# Fitting a minibinder to a CHAD domain

The surface covered in this example is a largely helical face of a CHAD domain-containing protein from Vibrio. It offers a strip of aromatic and aliphatic side chains bordered by charged ones. A 66-residue minibinder lays its second and third helices along this strip, followed by a tail rich in aspartate and arginine.

Target sequence: MTFANQKIADQFRKVNNSQRKISPASKDDVIHTLRIKCKALRYLLECFSAIYPAQPHKENVQQLKLLQDKLGDFNDTSTQIAFFTQLRKDKRYNKPDRQVLKSLIKQIKQAHEQSRQSTLLRLKSFDSFINDASTLEIYR

Starting binder: EDELYKVNAKEFKKYLFGKNIKKALELLRALIEIASSPGQIEKLIDEFLDAVEDDDDDDRRRRRRR

Structure prediction before any mutation:
Amino acid sequence: MTFANQKIADQFRKVNNSQRKISPASKDDVIHTLRIKCKALRYLLECFSAIYPAQPHKENVQQLKLLQDKLGDFNDTSTQIAFFTQLRKDKRYNKPDRQVLKSLIKQIKQAHEQSRQSTLLRLKSFDSFINDASTLEIYR
Amino acid sequence: EDELYKVNAKEFKKYLFGKNIKKALELLRALIEIASSPGQIEKLIDEFLDAVEDDDDDDRRRRRRR
């Protein structure tokens, strides 16, 4: 199905373009943009799973899921930071409770930076996998 | 058949408008199997991908699921 091949190749191109913009200094928004494009790619691959050779298609989906797990962890800690930062501004909490929230936010920020490094490492593996000579040949 | 496709495509757009991406995906997979014309499916795929990107802009303020 030529249409399916074109859509999948286009979405892989969008993911590759997005990941090339990522460096250790990248802002969270750049990483979140990649997460969105990977989610769209995974759904697209699921839509057409029946028309491709099962084993290589499944391997591509699995590699994408590994990256998505890391991107999800990064997004989860980003969301937690935003939530508790806003909660800490609530004047109903006394001074000891606000100190507990401050300490919690600090711990989550540390986890967020660990997830950034884990994501960057996974990206190198994903990039190597996707750009291997024959990996995307079934979509041509 | 063409009428079955039209009914399912309407249901797909209903779920997509309601931001139920998972239900919309299930219907899209079914539509791909019954479609006799790739041209009709291409438009629905484009709409689905746009909706996924729009939904994730809102997801930055919500809990995440993998």
């Amino acid at each position: 199905m030529t249409f399916a091949n074109q859509k999948i190749a286009d979405q892989f191109r969008k993911v590759n373009n997005s990941q090339r913009k990522i460096s250790p200094a990248s802002k969270d928004d750049v990483i979140h943009t990649l997460r969105i494009k990977c989610k769209a790619l995974r759904y697209l691959l699921e839509c057409f799973s029946a028309i491709y050779p099962a084993q290589p298609h499944k391997e591509n989906v699995q590699q994408l899921k590994l990256l998505q797990d890391k991107l999800g962890d990064f997004n989860d800690t980003s969301t937690q930071i935003a939530f508790f930062t806003q909660l800490r501004k609530d004047k109903r909490y006394n001074k000891p409770d606000r100190q507990v929230l401050k300490s919690l936010i600090k711990q989550i920020k540390q986890a967020h930076e660990q997830s950034r490094q884990s994501t960057l490492l996974r990206l190198k593996s994903f990039d190597s996998f996707i750009n291997d000579a024959s990996t995307l040949e079934i979509y041509r | 058949e063409d009428e079955l496709y039209k009914v399912n495509a309407k249901e797909f757009k209903k779920y997509l408008f309601g931001k139920n991406i998972k239900k919309a995906l299930e219907l899209l997979r079914a539509l791909i199997e019954i479609a006799s014309s790739p041209g009709q499916i291409e438009k629905l795929i484009d709409e689905f991908l746009d909706a996924v990107e729009d939904d994730d802009d809102d997801d930055r303020r919500r809990r995440r699921r993998r």

Initially, binder helix 2 covers target Y43, C47 and F48, while helix 3 stretches from target F3 and K7 to I36. All structures and binding outcomes here are computed rather than measured, and may be mistaken. Each trial changes the binder and is compared with the baseline, the best design so far. Residues belong to the binder unless assigned to the target.

## Trial 1: I21T + L28W

On helix 2, I21 rests against target Y43 and L28 against target C47. Changing both is predicted to strongly disfavor binding. No reliable pose emerges, so the cause must be inferred: threonine offers less nonpolar surface, and tryptophan may be too large for the leucine's place.

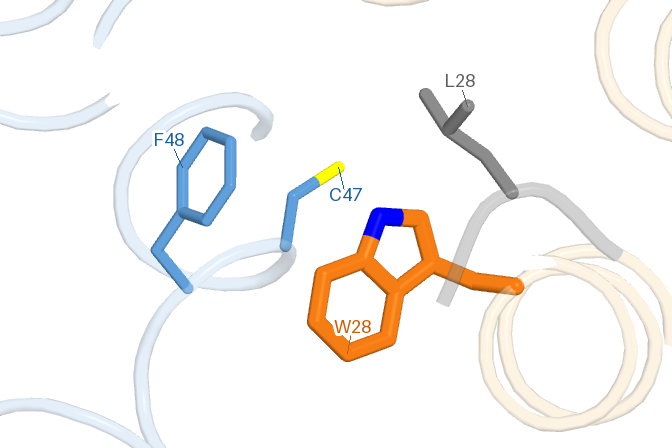
L28W is overlaid on the earlier pose near target C47 and F48, with the old side chain gray, the new one orange and target residues blue. Dashes in these pictures mark polar contacts in a single prediction; the text follows the consensus of the predictions, so the two can differ.

## Trial 2: E53Q + R64K

E53 on helix 3 touches target I36, while R64 in the tail has no lasting partner. Benchmarked against the baseline, the variant ranks lower for predicted binding. Its placement is uncertain. Lysine preserves the tail's charge, so neutralizing E53 is a plausible cause, though its original contact does not explain why.

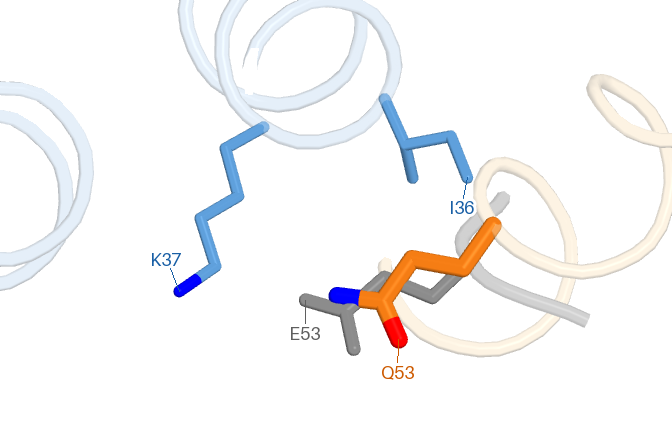
E53Q is shown beside target I36 and K37.

## Trial 3: I41F + V52W + R64N

Along helix 3, I41 meets target F3 and V52 meets target A40 and Y43; R64 is unengaged. In this variant, the modelled bond with the target is much weaker than in the baseline. No dependable arrangement is found. Either new aromatic ring could hold the helix away from the surface.

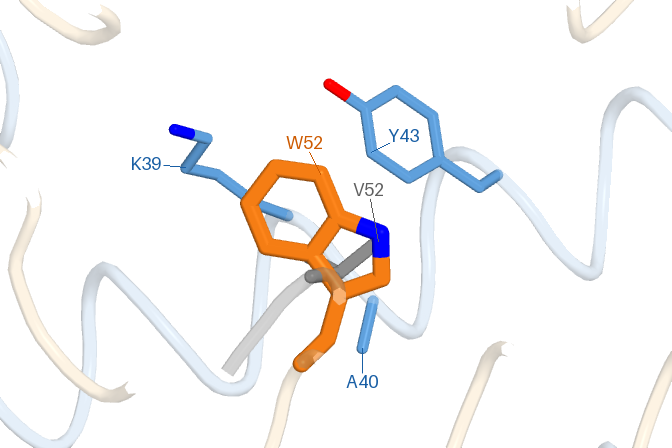
V52W is shown with target K39, A40 and Y43.

## Trial 4: R29F + E53S + R64H

R29 on helix 2 grazes target E46, C47 and S49, E53 lies against target I36, and R64 has no steady contact. With these changes, binding drops sharply, per the model. The new contacts cannot be assigned. Two helix charges disappear at the interface, and either loss might matter.

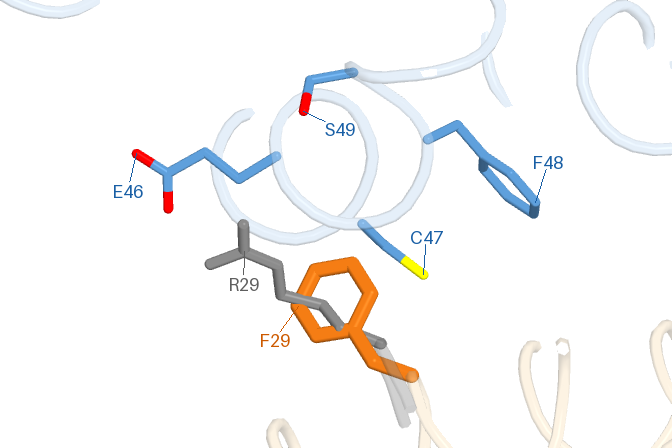
R29F appears near target E46, C47, F48 and S49.

## Trial 5: E42Y + R61Y

E42 on helix 3 lies against target F3 and forms a salt bridge with target K7; tail residue R61 has no stable partner. The two tyrosines are predicted to disfavor binding. The pose is unresolved, but tyrosine lacks the negative charge that pairs with lysine, a likely cost.

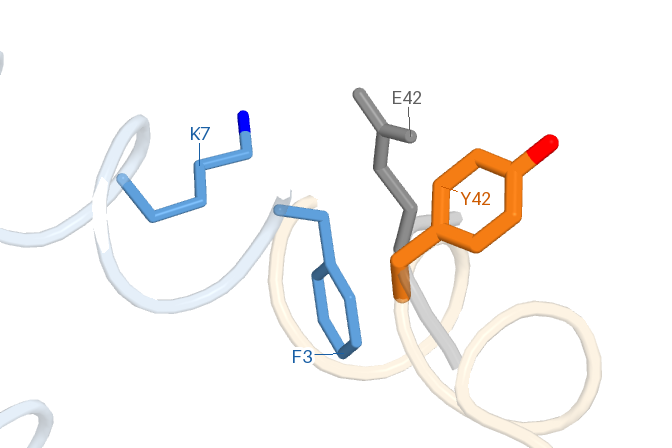
E42Y is shown beside target F3 and K7.

## Trial 6: D59T + R64N

In the tail, D59 brushes target T79 and R64 holds nothing steadily. The variant ranks about equally with the baseline for predicted binding and is not kept. Neither new residue settles on the target. This tolerance suggests that the loss in trial 3 comes from its helix changes rather than R64N.

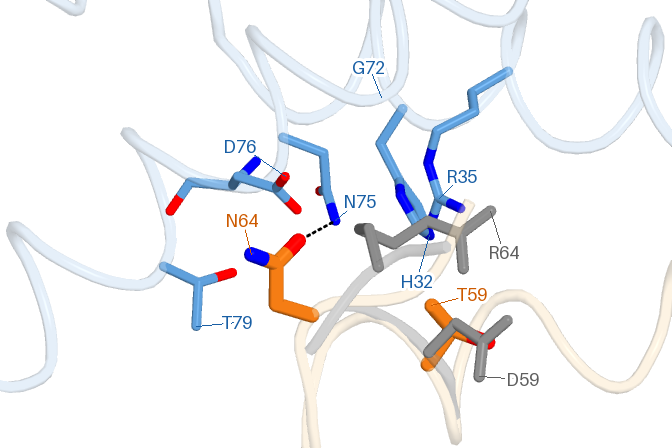
R64N and D59T appear with target H32, R35, G72, N75, D76 and T79, with the old binder overlaid on the new pose.

## Trial 7: I41M + E42W

Both original residues touch target F3, and E42 also pairs with target K7. The variant's predicted bond with the target is far weaker than the baseline's. No trustworthy pose results. As in trial 5, an uncharged ring replaces E42, again suggesting a role for its salt bridge.

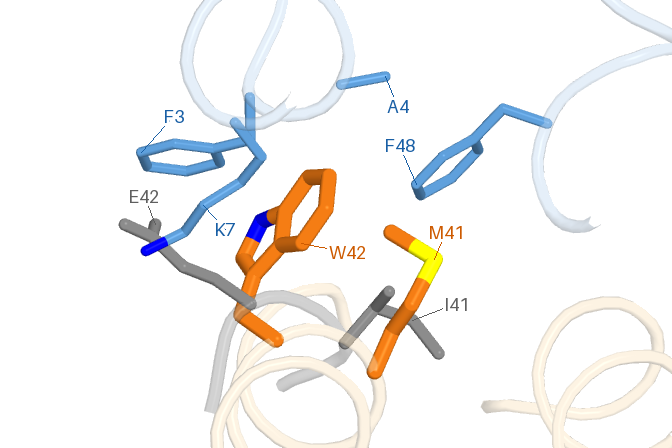
E42W and I41M are shown with target F3, A4, K7 and F48.

## Trial 8: E53Q + D56V

E53 and tail residue D56 both contact target I36, and D56 forms a salt bridge with target K39. When both are changed, computed binding drops. The binder cannot be placed with confidence. Removing two acids may reduce attraction to nearby positive charge on the target.

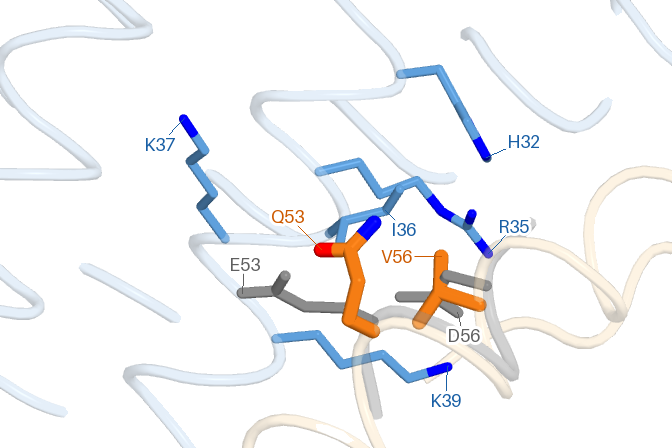
D56V and E53Q appear among target H32, R35, I36, K37 and K39.

## Trial 9: F48Y + R60N + R64F

Binder F48 on helix 3 leans on target Y43. R60 pairs with target D29 and touches target H32, while R64 is free. Together the changes heavily disfavor predicted binding. The geometry is uncertain, leaving a poorly accommodated hydroxyl or the lost salt bridge as possible causes.

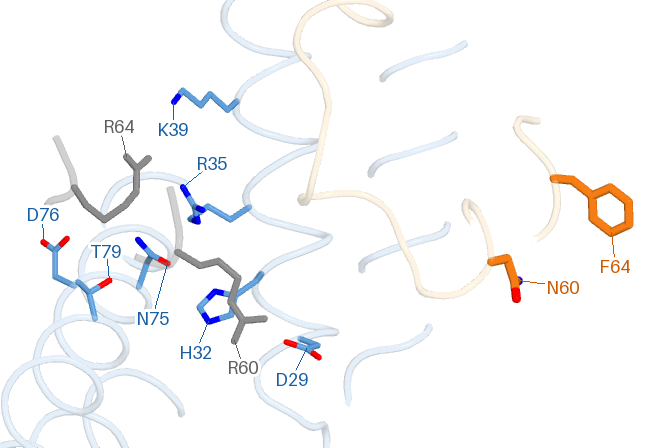
R64F and R60N are overlaid on the earlier pose near target D29, H32, R35, K39, N75, D76 and T79.

## Trial 10: L25F + P38D

L25 on helix 2 contacts target Y43, and P38 at the start of helix 3 contacts target F3. Compared with the baseline, the variant ranks higher for predicted binding, and both changes are carried forward.

F25 spans target Y43, E46 and C47, D38 stays against target F3, and I32 reaches target M1. The broader ring probably covers this patch more fully, while aspartate generally suits a helix's amino end. Their contributions cannot be separated.

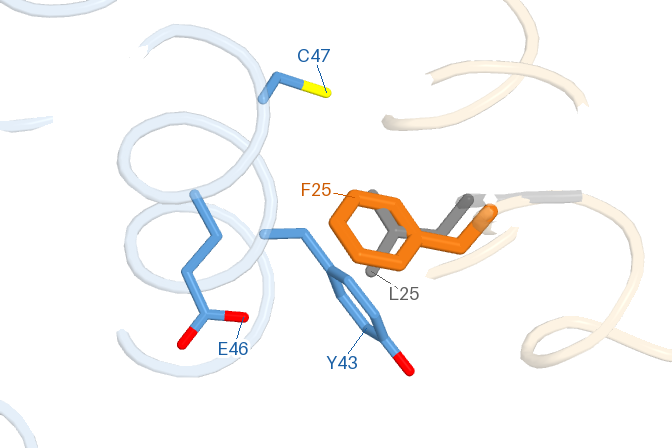
L25F is shown with target Y43, E46 and C47.

## Trial 11: D56P + R65F

D56 now forms salt bridges with target R35 and K39 and touches target I36; R65, near the tail's tip, has no fixed partner. The variant's modelled bond is stronger, and it becomes the baseline.

The pose shifts. P56 still touches target I36 and makes a backbone hydrogen bond to target R35, while F65 settles against target R42 and Y43. E53, D58 and R66 engage target Q11, K39 and G72, respectively, although L28, I32 and I45 lose some packing. Proline may stiffen the tail while phenylalanine anchors its end.

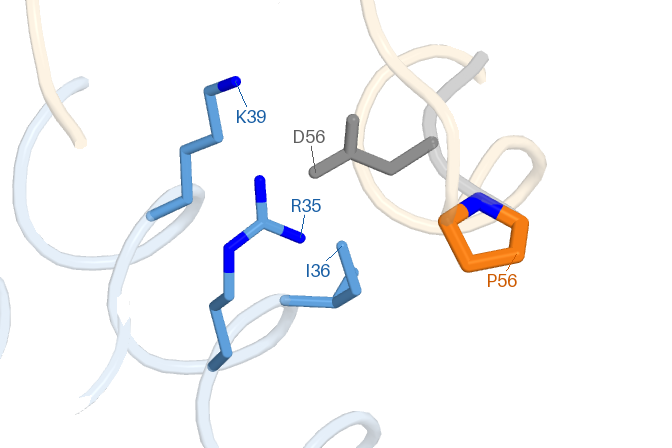
D56P appears beside target R35, I36 and K39.

## Trial 12: L49R + V52Y

On helix 3, L49 sits against target A40 and L44, and V52 against target K39, A40 and Y43. With both replaced, binding falls steeply, per the model. No clear pose forms. A charge on a nonpolar patch is probably costly, and a ring at position 52 may crowd it, as in trial 3.

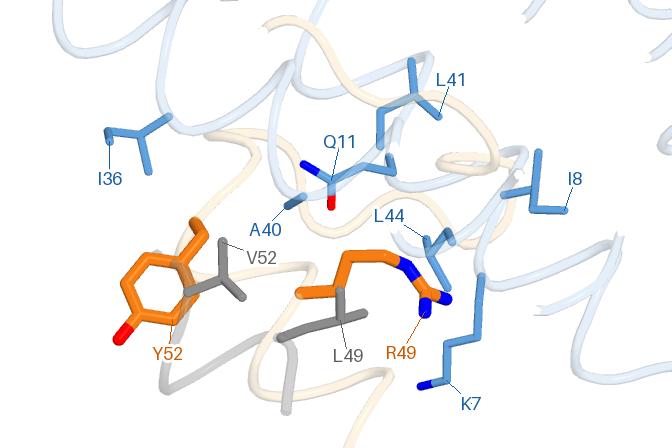
V52Y and L49R are overlaid on the earlier pose with target K7, I8, Q11, I36, A40, L41 and L44.

## Trial 13: G18A + R64G

Neither G18 on helix 1 nor R64 contacts the target steadily. These changes favor predicted binding, and both enter the baseline.

A18 remains unengaged and G64 only skims target Y43. However, F65 gains a backbone hydrogen bond to that tyrosine, and R66 bonds to the backbone of target D69, while E53, P56 and D58 give up contacts. Glycine may let the tail seat itself, and alanine may stabilize helix 1.

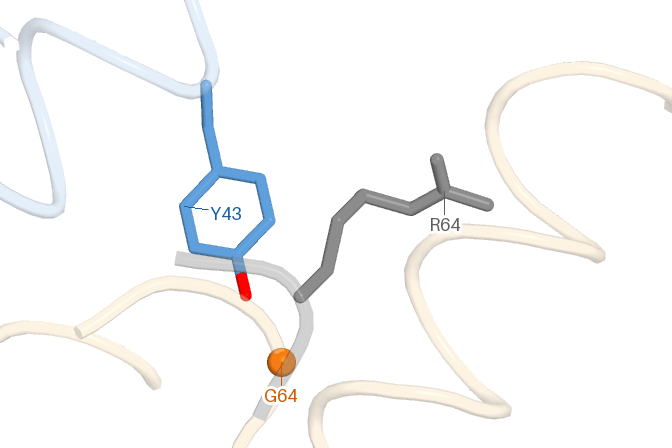
R64G is shown near target Y43.

## Trial 14: F48Q + R60Q

Binder F48 rests on target Y43, and R60 now pairs with target D76. Set against the baseline, the variant ranks far lower for predicted binding. Its contacts are undetermined, but glutamine supplies neither ring nor charge. Trial 9 also alters both positions, so either could be responsible.

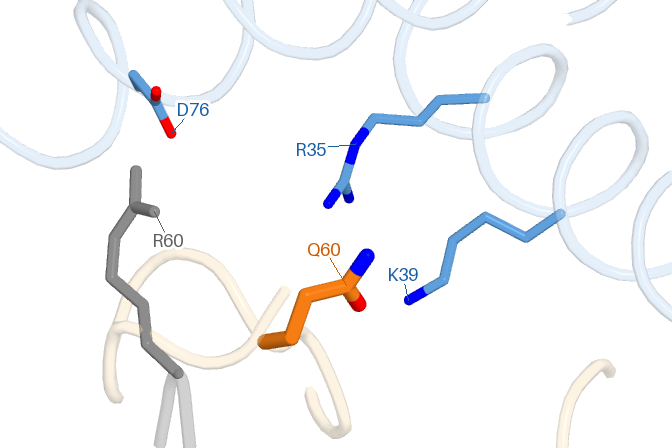
R60Q is overlaid on the earlier pose near target R35, K39 and D76.

## Trial 15: I32V + R63S

I32 on helix 2 touches target C47, while tail residue R63 lies near the similarly charged target R35. The predicted bond is about as strong as in the baseline, which stays unchanged. V32 meets target M1, C47 and F48, and S63 grazes target Y43. Neither the added packing nor the removal of a possible repulsion yields a clear gain.

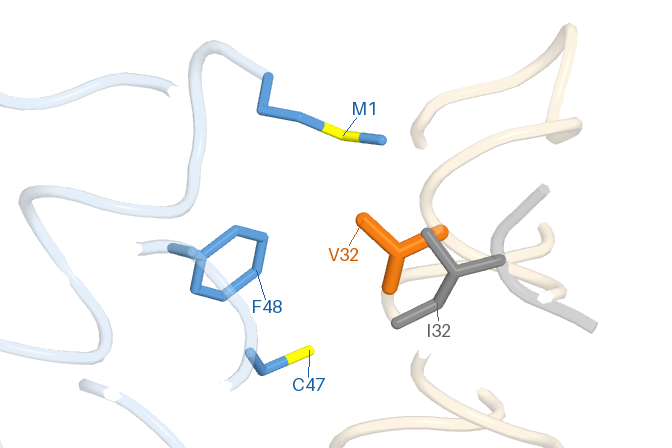
I32V appears with target M1, C47 and F48.

## Trial 16: I32V + S37D + I45V

I32 contacts target C47, I45 on helix 3 contacts target C47 and F48, and loop residue S37 has no regular partner. With this combination, computed binding rises, and all three changes are kept.

V32 covers target C47 and F48, V45 meets target F3, and D37 stays unengaged. F25 also picks up target E46, and I41 target M1. Smaller side chains may let the helices settle, and aspartate may cap helix 3. Trial 15 suggests that I32V alone is insufficient.

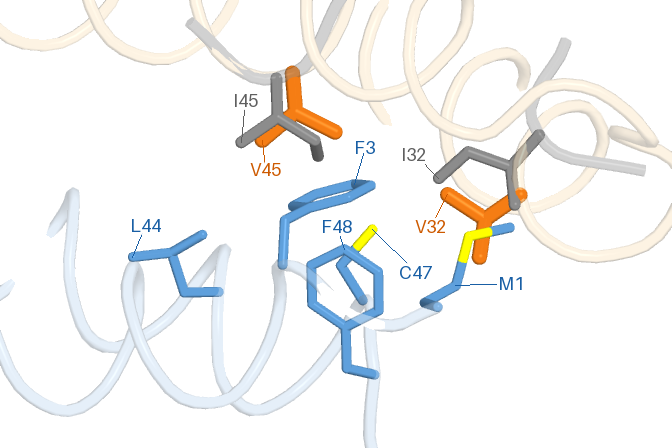
I45V and I32V are shown with target M1, F3, L44, C47 and F48.

## Trial 17: I41M + G64A

I41 lies against target M1 and F3, and G64 lightly touches target Y43. The changes have a roughly neutral influence on predicted binding and are not adopted. M41 keeps the same partners, while A64 gains a backbone hydrogen bond to target Y43 as F65 loses its own. Tolerance of methionine here points toward E42W as the problem in trial 7.

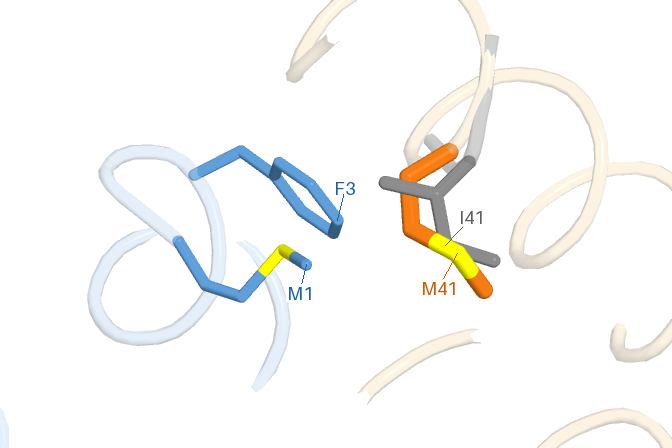
I41M appears beside target M1 and F3.

## Trial 18: E42D + L49F

E42 touches target F3 and pairs with target K7, while L49 covers target A40 and L44. Benchmarked against the baseline, the variant ranks far lower for predicted binding.

D42 still touches target F3 but loses the salt bridge. F49 keeps the leucine's partners and adds target Q11, yet I41 parts from target M1 and F3. Aspartate may be too short, or the ring may lever the helix away.

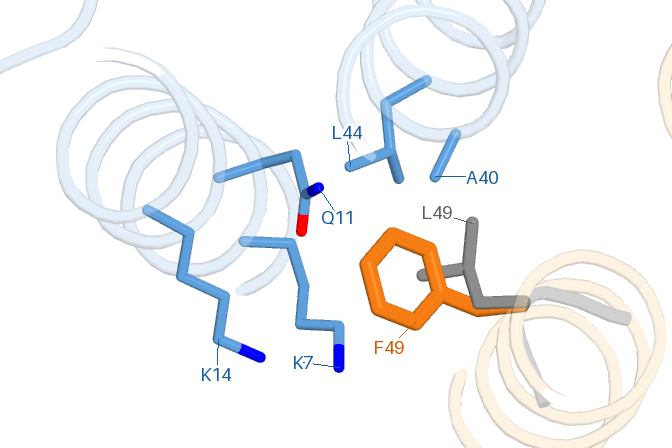
L49F is shown with target K7, Q11, K14, A40 and L44.

## What this target wants from a binder

The best design comes from trial 16 and ranks far above the start for predicted binding, with a confidently modelled interface. It carries G18A + L25F + I32V + S37D + P38D + I45V + D56P + R64G + R65F.

Final binder: EDELYKVNAKEFKKYLFAKNIKKAFELLRALVEIASDDGQIEKLVDEFLDAVEDDPDDDRRRRGFR

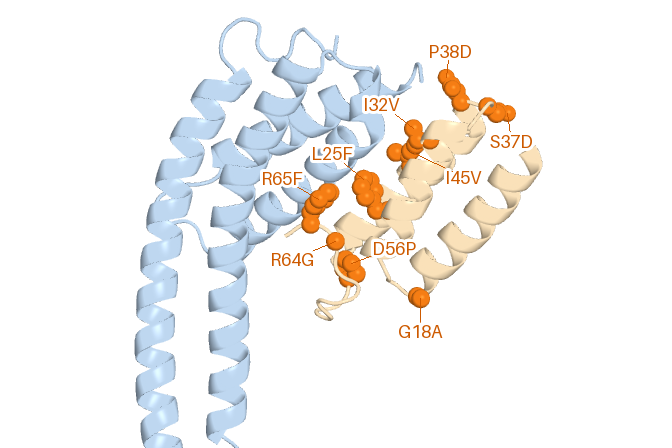
The final complex shows the target in pale blue, the binder in pale orange and side chains that differ from the start as orange spheres.

The predictions favor nonpolar cover around target Y43, supplied by binder I21, F25, F48, V52 and F65. They also favor modest aliphatic side chains along the helices: L28 and V32 at target C47, I41 and V45 at target F3, and L49 at target A40 and L44. At the edges, E42 and D46 pair with target K7, and D38 hydrogen-bonds to target T2. The preferred tail combines P56, G64 and F65, with R66 reaching target D73 and D76.

Although every trial combines changes, the predictions argue against bulky rings at positions 28, 49 and 52, a charge at 49, more polar residues at 48, and replacing E42 or E53. They favor compact side chains where the helices already fit closely, with added rings at positions 25 and 65, beside target Y43.